# Side-chain swaps in an antibody Fv against a glutaredoxin

The target was a glutaredoxin from Candidatus Lokiarchaeota.

Target sequence: MYEDIDFIEEDGKIATNELTVFALSTCGFCRRGLNFLRENEVKFRYVYVDKIDIEKKSKIKESLKKKFNRRVAFPFLVCNDEKAIVGFVKSDWEEICGL

Starting Fv, numbered sequentially along each chain: VH: EVQLVESGGALVQPGRSLRLSCAASGFNFGDHTMHWVRQAPGKGLEWVSGISNTSGSTGYADSVKGRFTISRDNAKNSLYLQVNSLRAEDTALYYCVKDFNGASDLDDSIEVFDYWGQGTLVTVSS VL: DIVMTQFPLSLPVTPGEPASISCRSSQSLVYSDGNKFLDWYLQKPGQSPQLLIYLLSNRFSGVPDRFSGSGSGTDFTLKISRVEAEDVGVYYCMQTYSAPTFGQGTRLEIK

Folding the sequences together gives this model.
Amino acid sequence: MYEDIDFIEEDGKIATNELTVFALSTCGFCRRGLNFLRENEVKFRYVYVDKIDIEKKSKIKESLKKKFNRRVAFPFLVCNDEKAIVGFVKSDWEEICGL
Amino acid sequence: EVQLVESGGALVQPGRSLRLSCAASGFNFGDHTMHWVRQAPGKGLEWVSGISNTSGSTGYADSVKGRFTISRDNAKNSLYLQVNSLRAEDTALYYCVKDFNGASDLDDSIEVFDYWGQGTLVTVSS
Amino acid sequence: DIVMTQFPLSLPVTPGEPASISCRSSQSLVYSDGNKFLDWYLQKPGQSPQLLIYLLSNRFSGVPDRFSGSGSGTDFTLKISRVEAEDVGVYYCMQTYSAPTFGQGTRLEIK
Repeated sequence: MYEDIDFIEEDGKIATNELTVFALSTCGFCRRGLNFLRENEVKFRYVYVDKIDIEKKSKIKESLKKKFNRRVAFPFLVCNDEKAIVGFVKSDWEEICGL
Repeated sequence: EVQLVESGGALVQPGRSLRLSCAASGFNFGDHTMHWVRQAPGKGLEWVSGISNTSGSTGYADSVKGRFTISRDNAKNSLYLQVNSLRAEDTALYYCVKDFNGASDLDDSIEVFDYWGQGTLVTVSS
Repeated sequence: DIVMTQFPLSLPVTPGEPASISCRSSQSLVYSDGNKFLDWYLQKPGQSPQLLIYLLSNRFSGVPDRFSGSGSGTDFTLKISRVEAEDVGVYYCMQTYSAPTFGQGTRLEIK
């Protein structure tokens, strides 16, 4: 699904779920989400979709919209390739991380 | 001309609730993250809460978490803050604040507060 | 929360002279993309705050070029090359690396 995407991997003690974050580099709520995961030592991977070429960005947005039947907005958190949380709300992210 | 007009501030007893409102005009309200920032009399600035243009993201300062709820109605160009279980330390002038959008994508804000309202005063006194 | 510490807290200046205001963060504000999430605001007497500088060194529209921002990962400076009477007020730094927090303010006054 995310073929040819060079995710940045961040290690962490909490690895209950496989977390992938699609973000924008200038987005404040994206920074909140990534920092939340870092501060809680949660293992995750991420990509800045505004920093990859336009063809890959468009392909990702269509794939996410189609798979999760959700409007794509950032940050877009995918858990175990099964569940998506759109946007950063701290309590939702705490729940998905088992915190 | 960007205008942000806050209302709903009042003198109330501790433990009470208020609903603060902000009427926005002069820009496409539905494209911008919005914030509340407060300033206690004679004191500095404290960010209180923010909400993305789609309401998909929200954030709160630790001092208000669980007591305050931010919301918006894009059809009415309005931002709201429900302030519950008010304490003396919540006494402040509450500013409605517009986020500067320096990028092209939706929900993309850099949390730069380019326009501020005049504020609405909340006084919590026993 | 990231603590922002400003100094001096009070800065009397003579018009026409330079001024420098310092801000220090409790952790680095340099993000993985190289951006430094430090902004400066001015609150003139009786007014709401106004944006001066964003992302370390970018002047907001309409801000005179006598204002400049610079800094490192934890130490930041706002400079005013020649202070004018209209520059009186309280200057705040703010970080947005994490949930926004402000410094306590620096009051600039004319001697």

All structures and binding effects described here came from computation, not measurement.

1. The first candidate combined heavy-chain Asp105→Thr + light-chain Ser98→Gly. Asp105, in CDR-H3, had formed a salt bridge with target Lys57, and the Ser98 backbone, in CDR-L3, had hydrogen-bonded to target Arg32. Scoring suggested roughly unchanged binding, so the starting design remained the reference. Both bonds disappeared, as did one from light-chain Tyr97 to target Asn35, but heavy-chain Asp107 gained a salt bridge with target Lys61, which may have compensated.

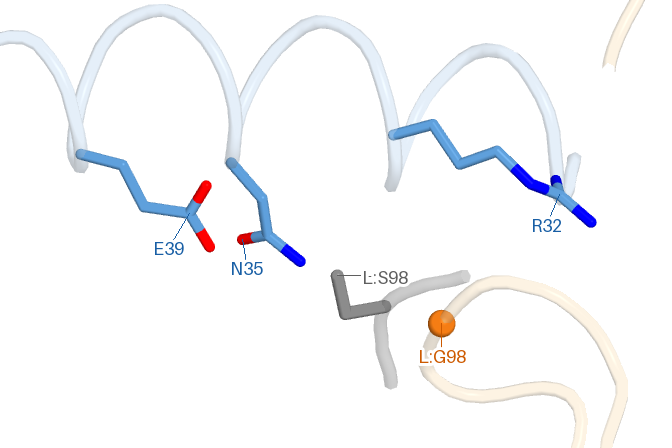
Light-chain Ser98→Gly near target Arg32, Asn35 and Glu39, with the old side chain gray, the new orange and target residues blue. The close-ups each come from a single predicted structure, whose polar contacts are dashed; only those that persist from model to model count as bonds in the text.

2. Heavy-chain Ser57→Trp + Thr58→Leu + Ser109→Met + Ile110→Tyr altered CDR-H2 and CDR-H3. Ser57 had packed against target Phe29, Gly87 and Phe88, and both it and Thr58 had hydrogen-bonded to the Phe88 backbone. Ser109 had bonded backbone to backbone with target Gly28, while Ile110 rested on target Thr26. On this prediction, the swaps would make binding much weaker. No reliable pose emerged, perhaps because larger side chains prevented the backbones from approaching closely.

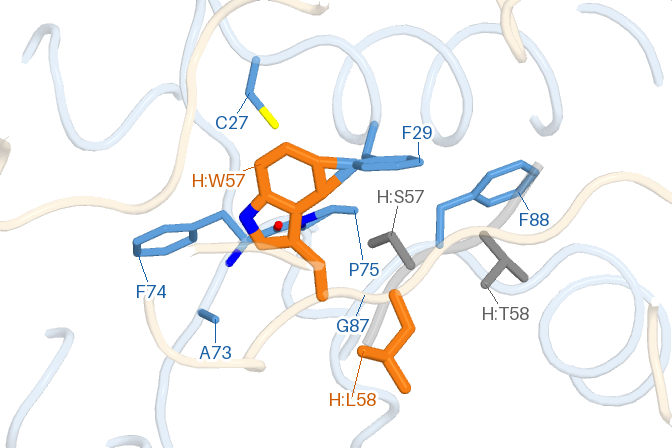
Heavy-chain Ser57→Trp + Thr58→Leu beside target Phe29, Gly87 and Phe88.

3. Next came heavy-chain Thr33→Met + Thr54→Glu + Asp105→Glu, with light-chain Thr96→Gln. Thr33 and Thr54 had grazed target Phe29 and Arg71, respectively; Asp105 had paired with target Lys57, and Thr96 had hydrogen-bonded to target Arg31. According to the prediction, this candidate was worse at holding the target. Its placement was uncertain, leaving the cause unresolved, although lengthening Thr96 could have disturbed the bonding to Arg31.

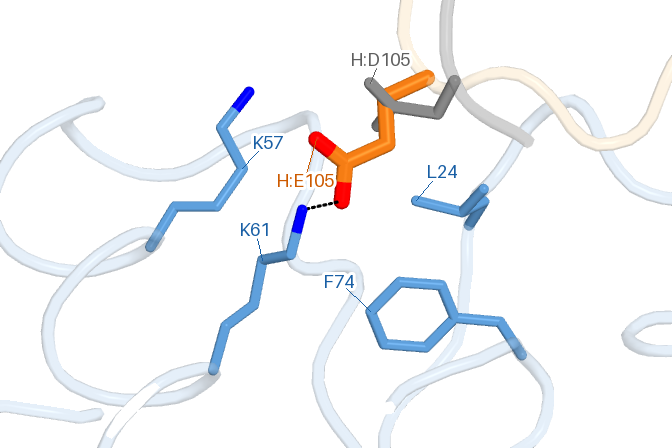
Heavy-chain Asp105→Glu near target Lys57 and Lys61.

4. Heavy-chain Ile51→Pro + Ser52→Leu changed neighbors in CDR-H2. Ser52 had packed on target Phe29, which Ile51 only brushed. The computed effect on binding was strongly unfavorable, and the complex could not be modelled with confidence. Proline may have distorted the backbone, or leucine may have crowded the phenyl ring.

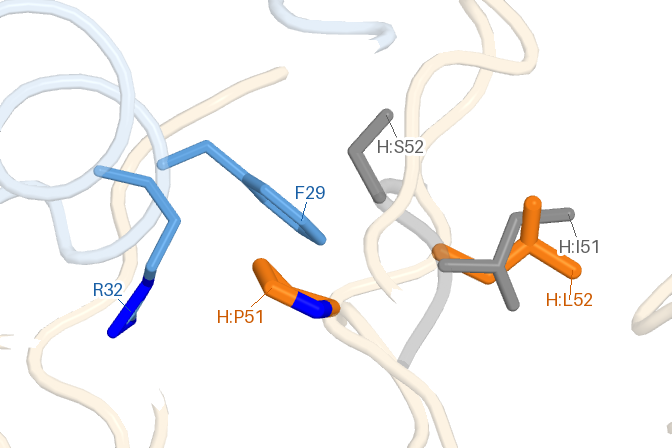
Heavy-chain Ile51→Pro + Ser52→Leu, laid onto the earlier pose, near target Phe29 and Arg32.

5. Heavy-chain Ser52→Leu + Gly59→Glu again involved residues facing target Phe29, with Ser52 against it and Gly59 in marginal contact. The variant was predicted to bind far less avidly than the reference. It had no dependable pose. The recurrence of leucine suggested limited room at position 52, though a carboxylate near the aromatic ring could also have been costly.

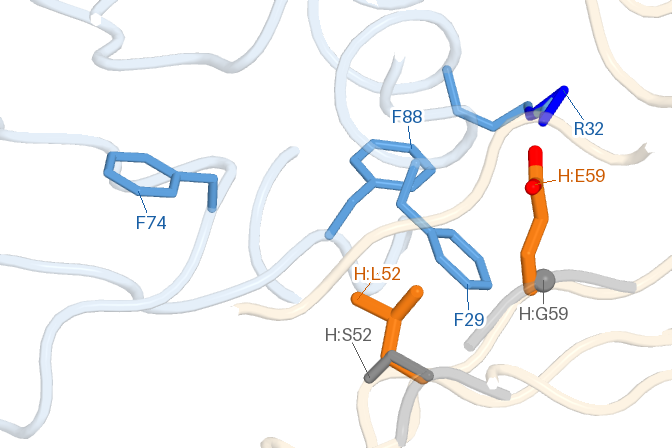
Heavy-chain Ser52→Leu + Gly59→Glu, laid onto the earlier pose, near target Phe29 and Phe88.

6. This candidate paired heavy-chain Ser57→Trp + light-chain Tyr31→Glu. Ser57 had lain against target Phe29 and Phe88. Tyr31, in CDR-L1, had packed on target Arg31 and Tyr48 and hydrogen-bonded to target Arg38 and Tyr48. Scoring suggested poorer binding, with no trustworthy arrangement of the partners. Glutamate offered a charge complementary to the arginines but no ring for packing, and tryptophan lacked the serine hydroxyl; either loss might have mattered.

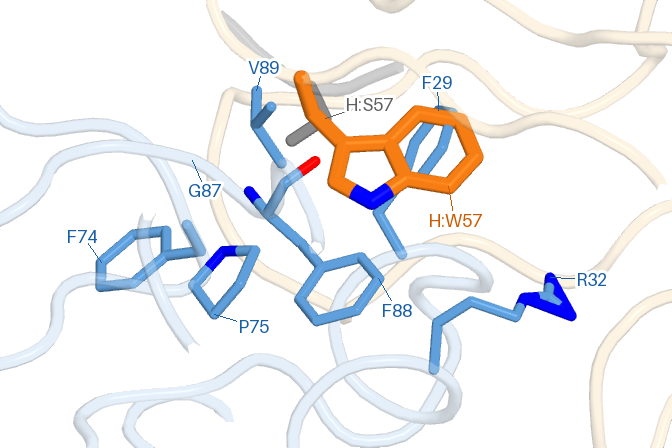
Heavy-chain Ser57→Trp, laid onto the earlier pose, beside target Phe29, Gly87 and Phe88.

7. Heavy-chain Gly50→Leu + Ser57→Val were joined by light-chain Phe37→Glu + Pro100→Asp. Gly50 had skirted target Phe29, and Ser57 had bonded to the target Phe88 backbone. Phe37 had packed on target Arg31, with Pro100 at the edge of target Arg32. On this prediction, binding would be much weaker. The pose was unresolved. Adding acids near the arginines apparently did not offset the loss of a ring and a hydroxyl, or possible crowding at Phe29.

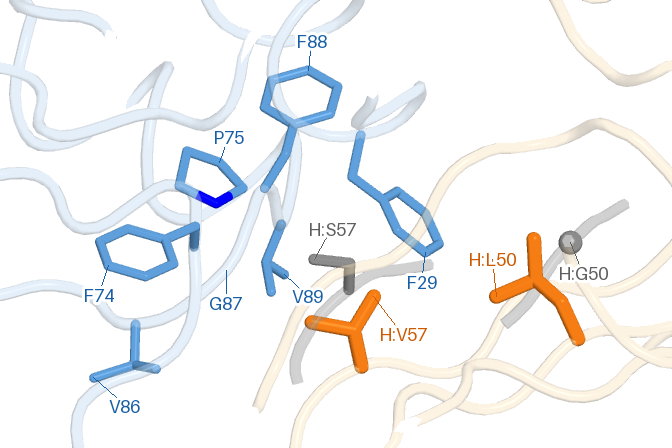
Heavy-chain Gly50→Leu + Ser57→Val near target Phe29 and Phe88.

8. The swaps were heavy-chain Gly56→Ala + Gly59→Pro + Asp108→Tyr, with light-chain Pro100→Leu. Gly56 had lightly touched target Val86 through Val89, Gly59 target Phe29, and Pro100 target Arg32. Asp108 had packed on target Leu24 and hydrogen-bonded to target Thr26. The prediction made this candidate much worse at holding the target. No convincing complex resulted; exchanging glycines and prolines, which strongly influence backbone shape, may have reshaped the loops.

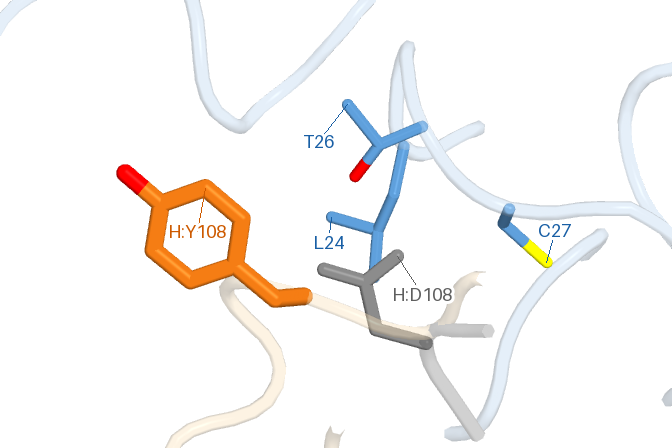
Heavy-chain Asp108→Tyr beside target Leu24, Thr26 and Cys27.

9. Heavy-chain Leu106→Met + Glu111→Tyr both lay in CDR-H3. Leu106 had grazed target Leu24 and Arg71, whereas Glu111 had packed on target Gly28 and formed salt bridges with target Arg31 and Arg32. The computed effect on binding was about neutral, and the reference was retained. The candidate adopted a different pose, in which neither new residue held a steady contact. The tie therefore did not show that the salt bridges were dispensable in the original arrangement.

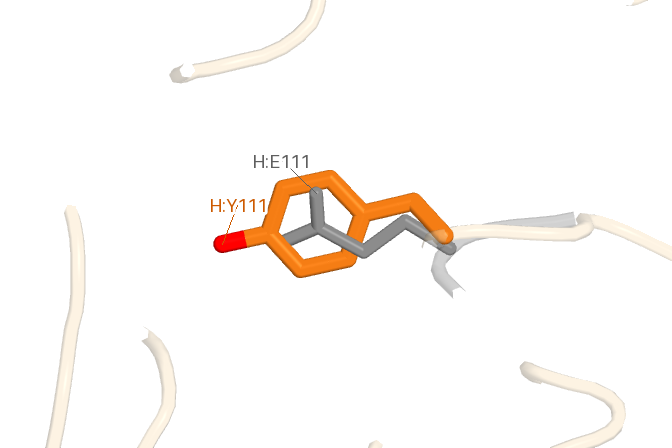
Heavy-chain Glu111→Tyr, with the old binder laid onto the new pose and no target residue close enough to draw.

10. Heavy-chain Ser57→Ala + Ser109→Trp replaced the serines bonded to the backbones of target Phe88 and Gly28, respectively. The variant was expected to bind far less avidly than the reference. It could not be placed reliably. Alanine was unlikely to cause crowding, which pointed to the missing hydroxyl at 57, the bulk at 109, or both.

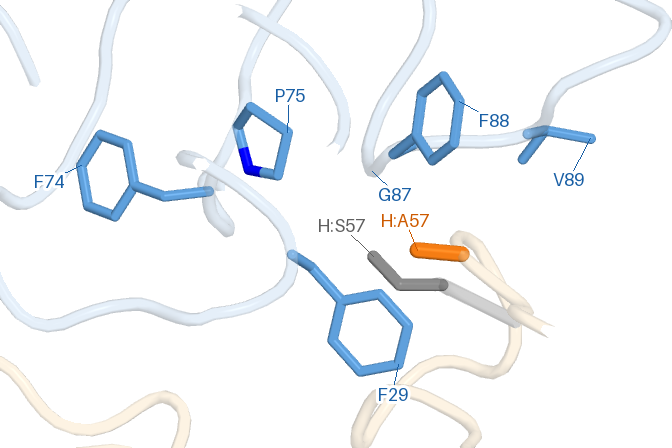
Heavy-chain Ser57→Ala beside target Phe29, Gly87 and Phe88.

11. Heavy-chain Ser52→Ile + light-chain Phe37→Tyr modified residues that had packed on target Phe29 and Arg31, respectively. Scoring suggested much poorer binding, and the pose was indeterminate. Tyrosine preserved the ring, whereas isoleucine resembled the earlier leucine in bulk, making position 52 the likelier source of trouble.

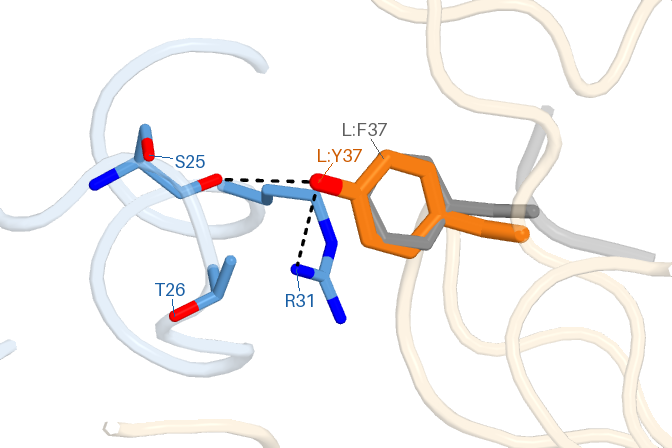
Light-chain Phe37→Tyr near target Ser25, Thr26 and Arg31.

12. Heavy-chain Asp107→Asn + Glu111→Asp neutralized one CDR-H3 acid and shortened another. Asp107 had packed on target Ala73, and Glu111 had rested on target Gly28 while pairing with target Arg31 and Arg32. On this prediction, binding would be stronger, and the candidate became the reference. Asp111 kept the salt bridges without the Gly28 packing, while Asn107 merely brushed target Leu24. The shorter, less flexible acid may have paired more economically, but the contacts did not clearly explain the gain.

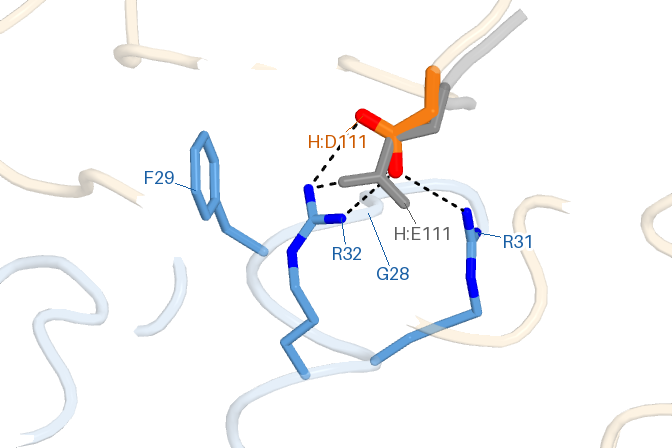
Heavy-chain Glu111→Asp beside target Gly28, Arg31 and Arg32.

13. Heavy-chain Thr54→Asn + Gly56→Asp followed in CDR-H2. In the new reference, Thr54 had packed on target Arg71, and Gly56 had skimmed target Val86 through Val89. According to the prediction, the pair made the binder better at holding the target, and both swaps were carried forward. Neither new residue made a steady contact, and heavy-chain Ser57 and Leu106 lost packing on target Gly87 and Leu24, respectively. Attraction between Asp56 and Arg71 was conceivable, but these contacts left the improvement unexplained.

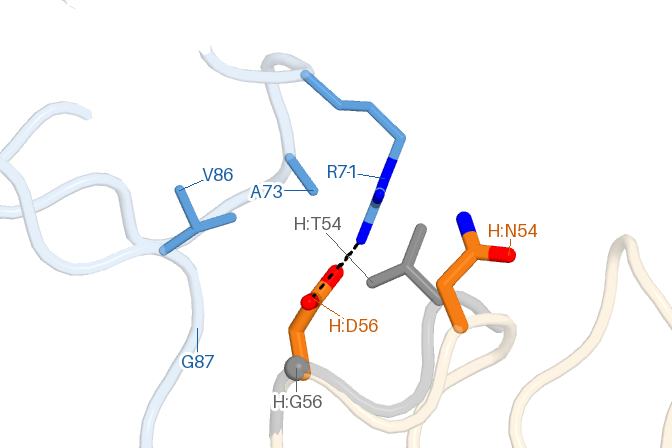
Heavy-chain Thr54→Asn + Gly56→Asp near target Arg71, Val86 and Gly87.

14. Light-chain Tyr31→Trp + Asn35→Arg + Leu55→Ser + Ala99→Arg spanned all three light-chain CDRs. None of the old residues had touched the target consistently in the current reference. The computed effect on binding was strongly unfavorable. No credible pose was found, possibly because the added arginines were repelled by target Arg31, Arg32 and Arg38.

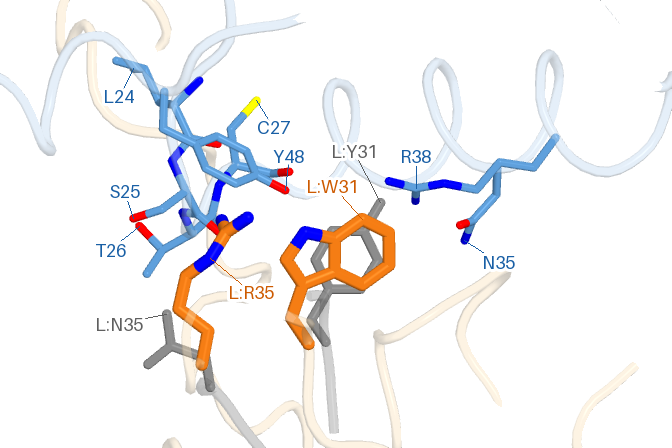
Light-chain Tyr31→Trp + Asn35→Arg, laid onto the earlier pose, near target Asn35, Arg38 and Tyr48.

15. Heavy-chain Asp111→Ser + light-chain Phe37→Ile replaced an acid and a ring that had engaged target Arg31 in earlier models, though neither held a steady contact in this reference. The variant was predicted to bind far less avidly. The pose shifted, bringing heavy-chain Ile110 onto target Val86 and light-chain Tyr31 onto target Arg71, while the new residues found no lasting partner. The acid and ring may have helped orient the Fv.

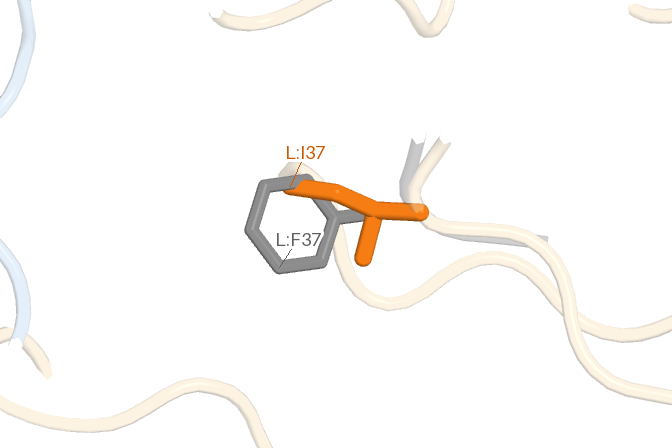
Heavy-chain Asp111→Ser's companion swap, light-chain Phe37→Ile, with the old binder laid onto the new pose and no target residue close enough to draw.

16. Light-chain Phe37→Tyr + Ala99→Ser added hydroxyls in CDR-L1 and CDR-L3, at positions then lacking steady target contacts. Scoring suggested better binding, and this candidate became the reference. In a shifted pose, Tyr37 packed on target Arg31 and hydrogen-bonded to it and to the target Ser25 backbone; Ser99 only grazed target Arg32. Tyrosine's combination of ring and hydroxyl was the likelier contributor. Its success here also strengthened the suspicion against heavy-chain Ser52→Ile in candidate 11, although the background had changed.

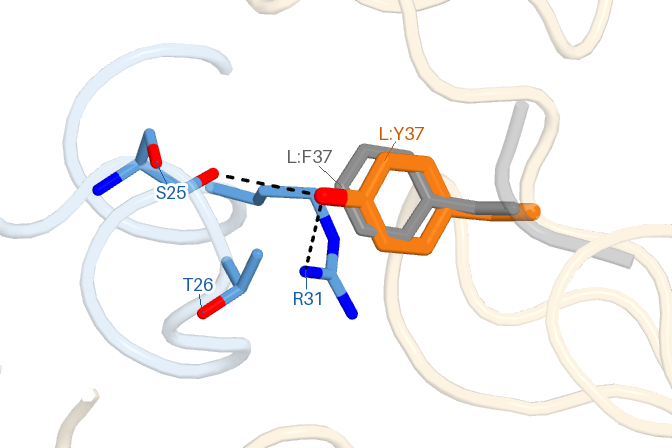
Light-chain Phe37→Tyr beside target Ser25, Thr26 and Arg31.

17. Heavy-chain Asn28→Thr + Ile110→Asn came next. Asn28, in CDR-H1, had no consistent target contact, whereas Ile110 had packed on target Thr26 and bonded through its backbone to target Arg31. On this prediction, binding would be much weaker. Thr28 remained uninvolved, and Asn110 exchanged the isoleucine's contacts for a backbone-to-backbone bond with Thr26. Loss of nonpolar packing was the probable cost.

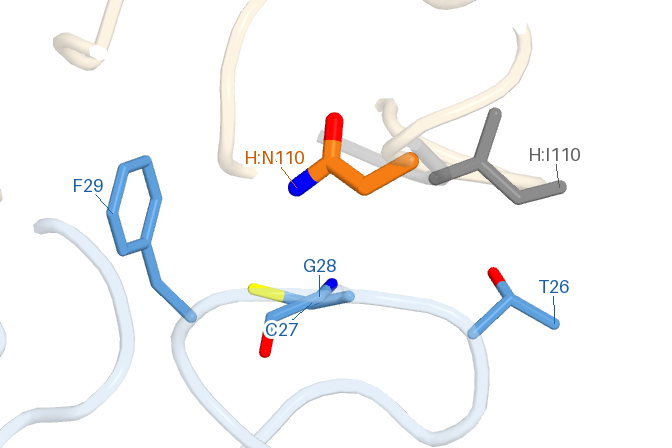
Heavy-chain Ile110→Asn beside target Thr26, Cys27 and Gly28.

18. Heavy-chain Asn28→Thr + Thr33→Ala + Thr58→Ile were combined with light-chain Ser98→Asn. Asn28 had made no steady contact, Thr33 had brushed target Phe29, and Thr58 had bonded backbone to backbone with target Phe88. Ser98 had only just reached target Arg32 and Asn35. The prediction made this candidate better at holding the target, and it became the reference. The heavy-chain positions kept their roles, while Asn98 packed on target Asn35 and hydrogen-bonded to target Glu39. Light-chain Tyr31 also gained packing and a hydrogen bond at target Asn35, and light-chain Asp33 settled against target Tyr48. The longer reach of Asn98 plausibly helped, though no swap was isolated. Tolerance of Thr28 here implicated Ile110→Asn in the preceding loss.

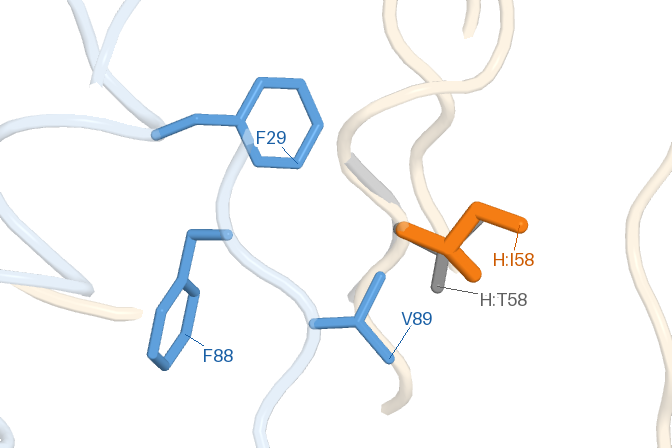
Heavy-chain Thr58→Ile near target Phe29, Phe88 and Val89.

Candidate 18 was the best overall, with a confidently modelled interface and far better predicted binding than the start. It carried heavy-chain Asn28→Thr + Thr33→Ala + Thr54→Asn + Gly56→Asp + Thr58→Ile + Asp107→Asn + Glu111→Asp, and light-chain Phe37→Tyr + Ser98→Asn + Ala99→Ser.

Final Fv: VH: EVQLVESGGALVQPGRSLRLSCAASGFTFGDHAMHWVRQAPGKGLEWVSGISNNSDSIGYADSVKGRFTISRDNAKNSLYLQVNSLRAEDTALYYCVKDFNGASDLNDSIDVFDYWGQGTLVTVSS VL: DIVMTQFPLSLPVTPGEPASISCRSSQSLVYSDGNKYLDWYLQKPGQSPQLLIYLLSNRFSGVPDRFSGSGSGTDFTLKISRVEAEDVGVYYCMQTYNSPTFGQGTRLEIK

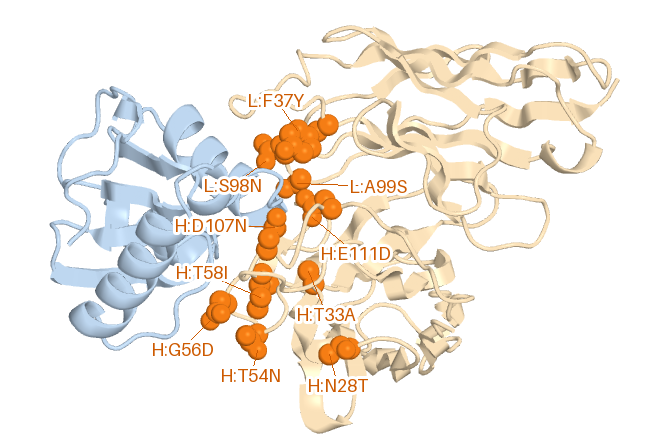
The final complex, with the target pale blue, the binder pale orange and side chains differing from the start as orange spheres.

The predictions favored small residues against the target's Phe29 and Phe88: serine at heavy-chain 52 and a hydroxyl-bearing serine at 57. Heavy-chain 58 and 109 supplied backbone bonds to target Phe88 and Gly28, with isoleucine accommodated at 58. Along the target's Leu24–Thr26 loop, the preferred design placed nonpolar heavy-chain Ile110 beside hydrogen-bonding Asn107.

At the target's arginines, the models favored short acids and phenolic rings. Heavy-chain Asp111 paired with target Arg31 and Arg32, and in the final complex heavy-chain Asp56 paired with target Arg71. Light-chain Tyr31 and Tyr37 both packed and hydrogen-bonded at target Arg31, light-chain Thr96 added hydrogen bonding there, and light-chain Asn98 reached target Asn35 and Glu39.

The predictions disfavored bulk at heavy-chain 52 or 109, replacement of heavy-chain Ser57 or Ile110, new prolines in CDR-H2, loss of the light-chain rings and extra light-chain arginines. Because every swap was tested in combination, each of these preferences remained an inference.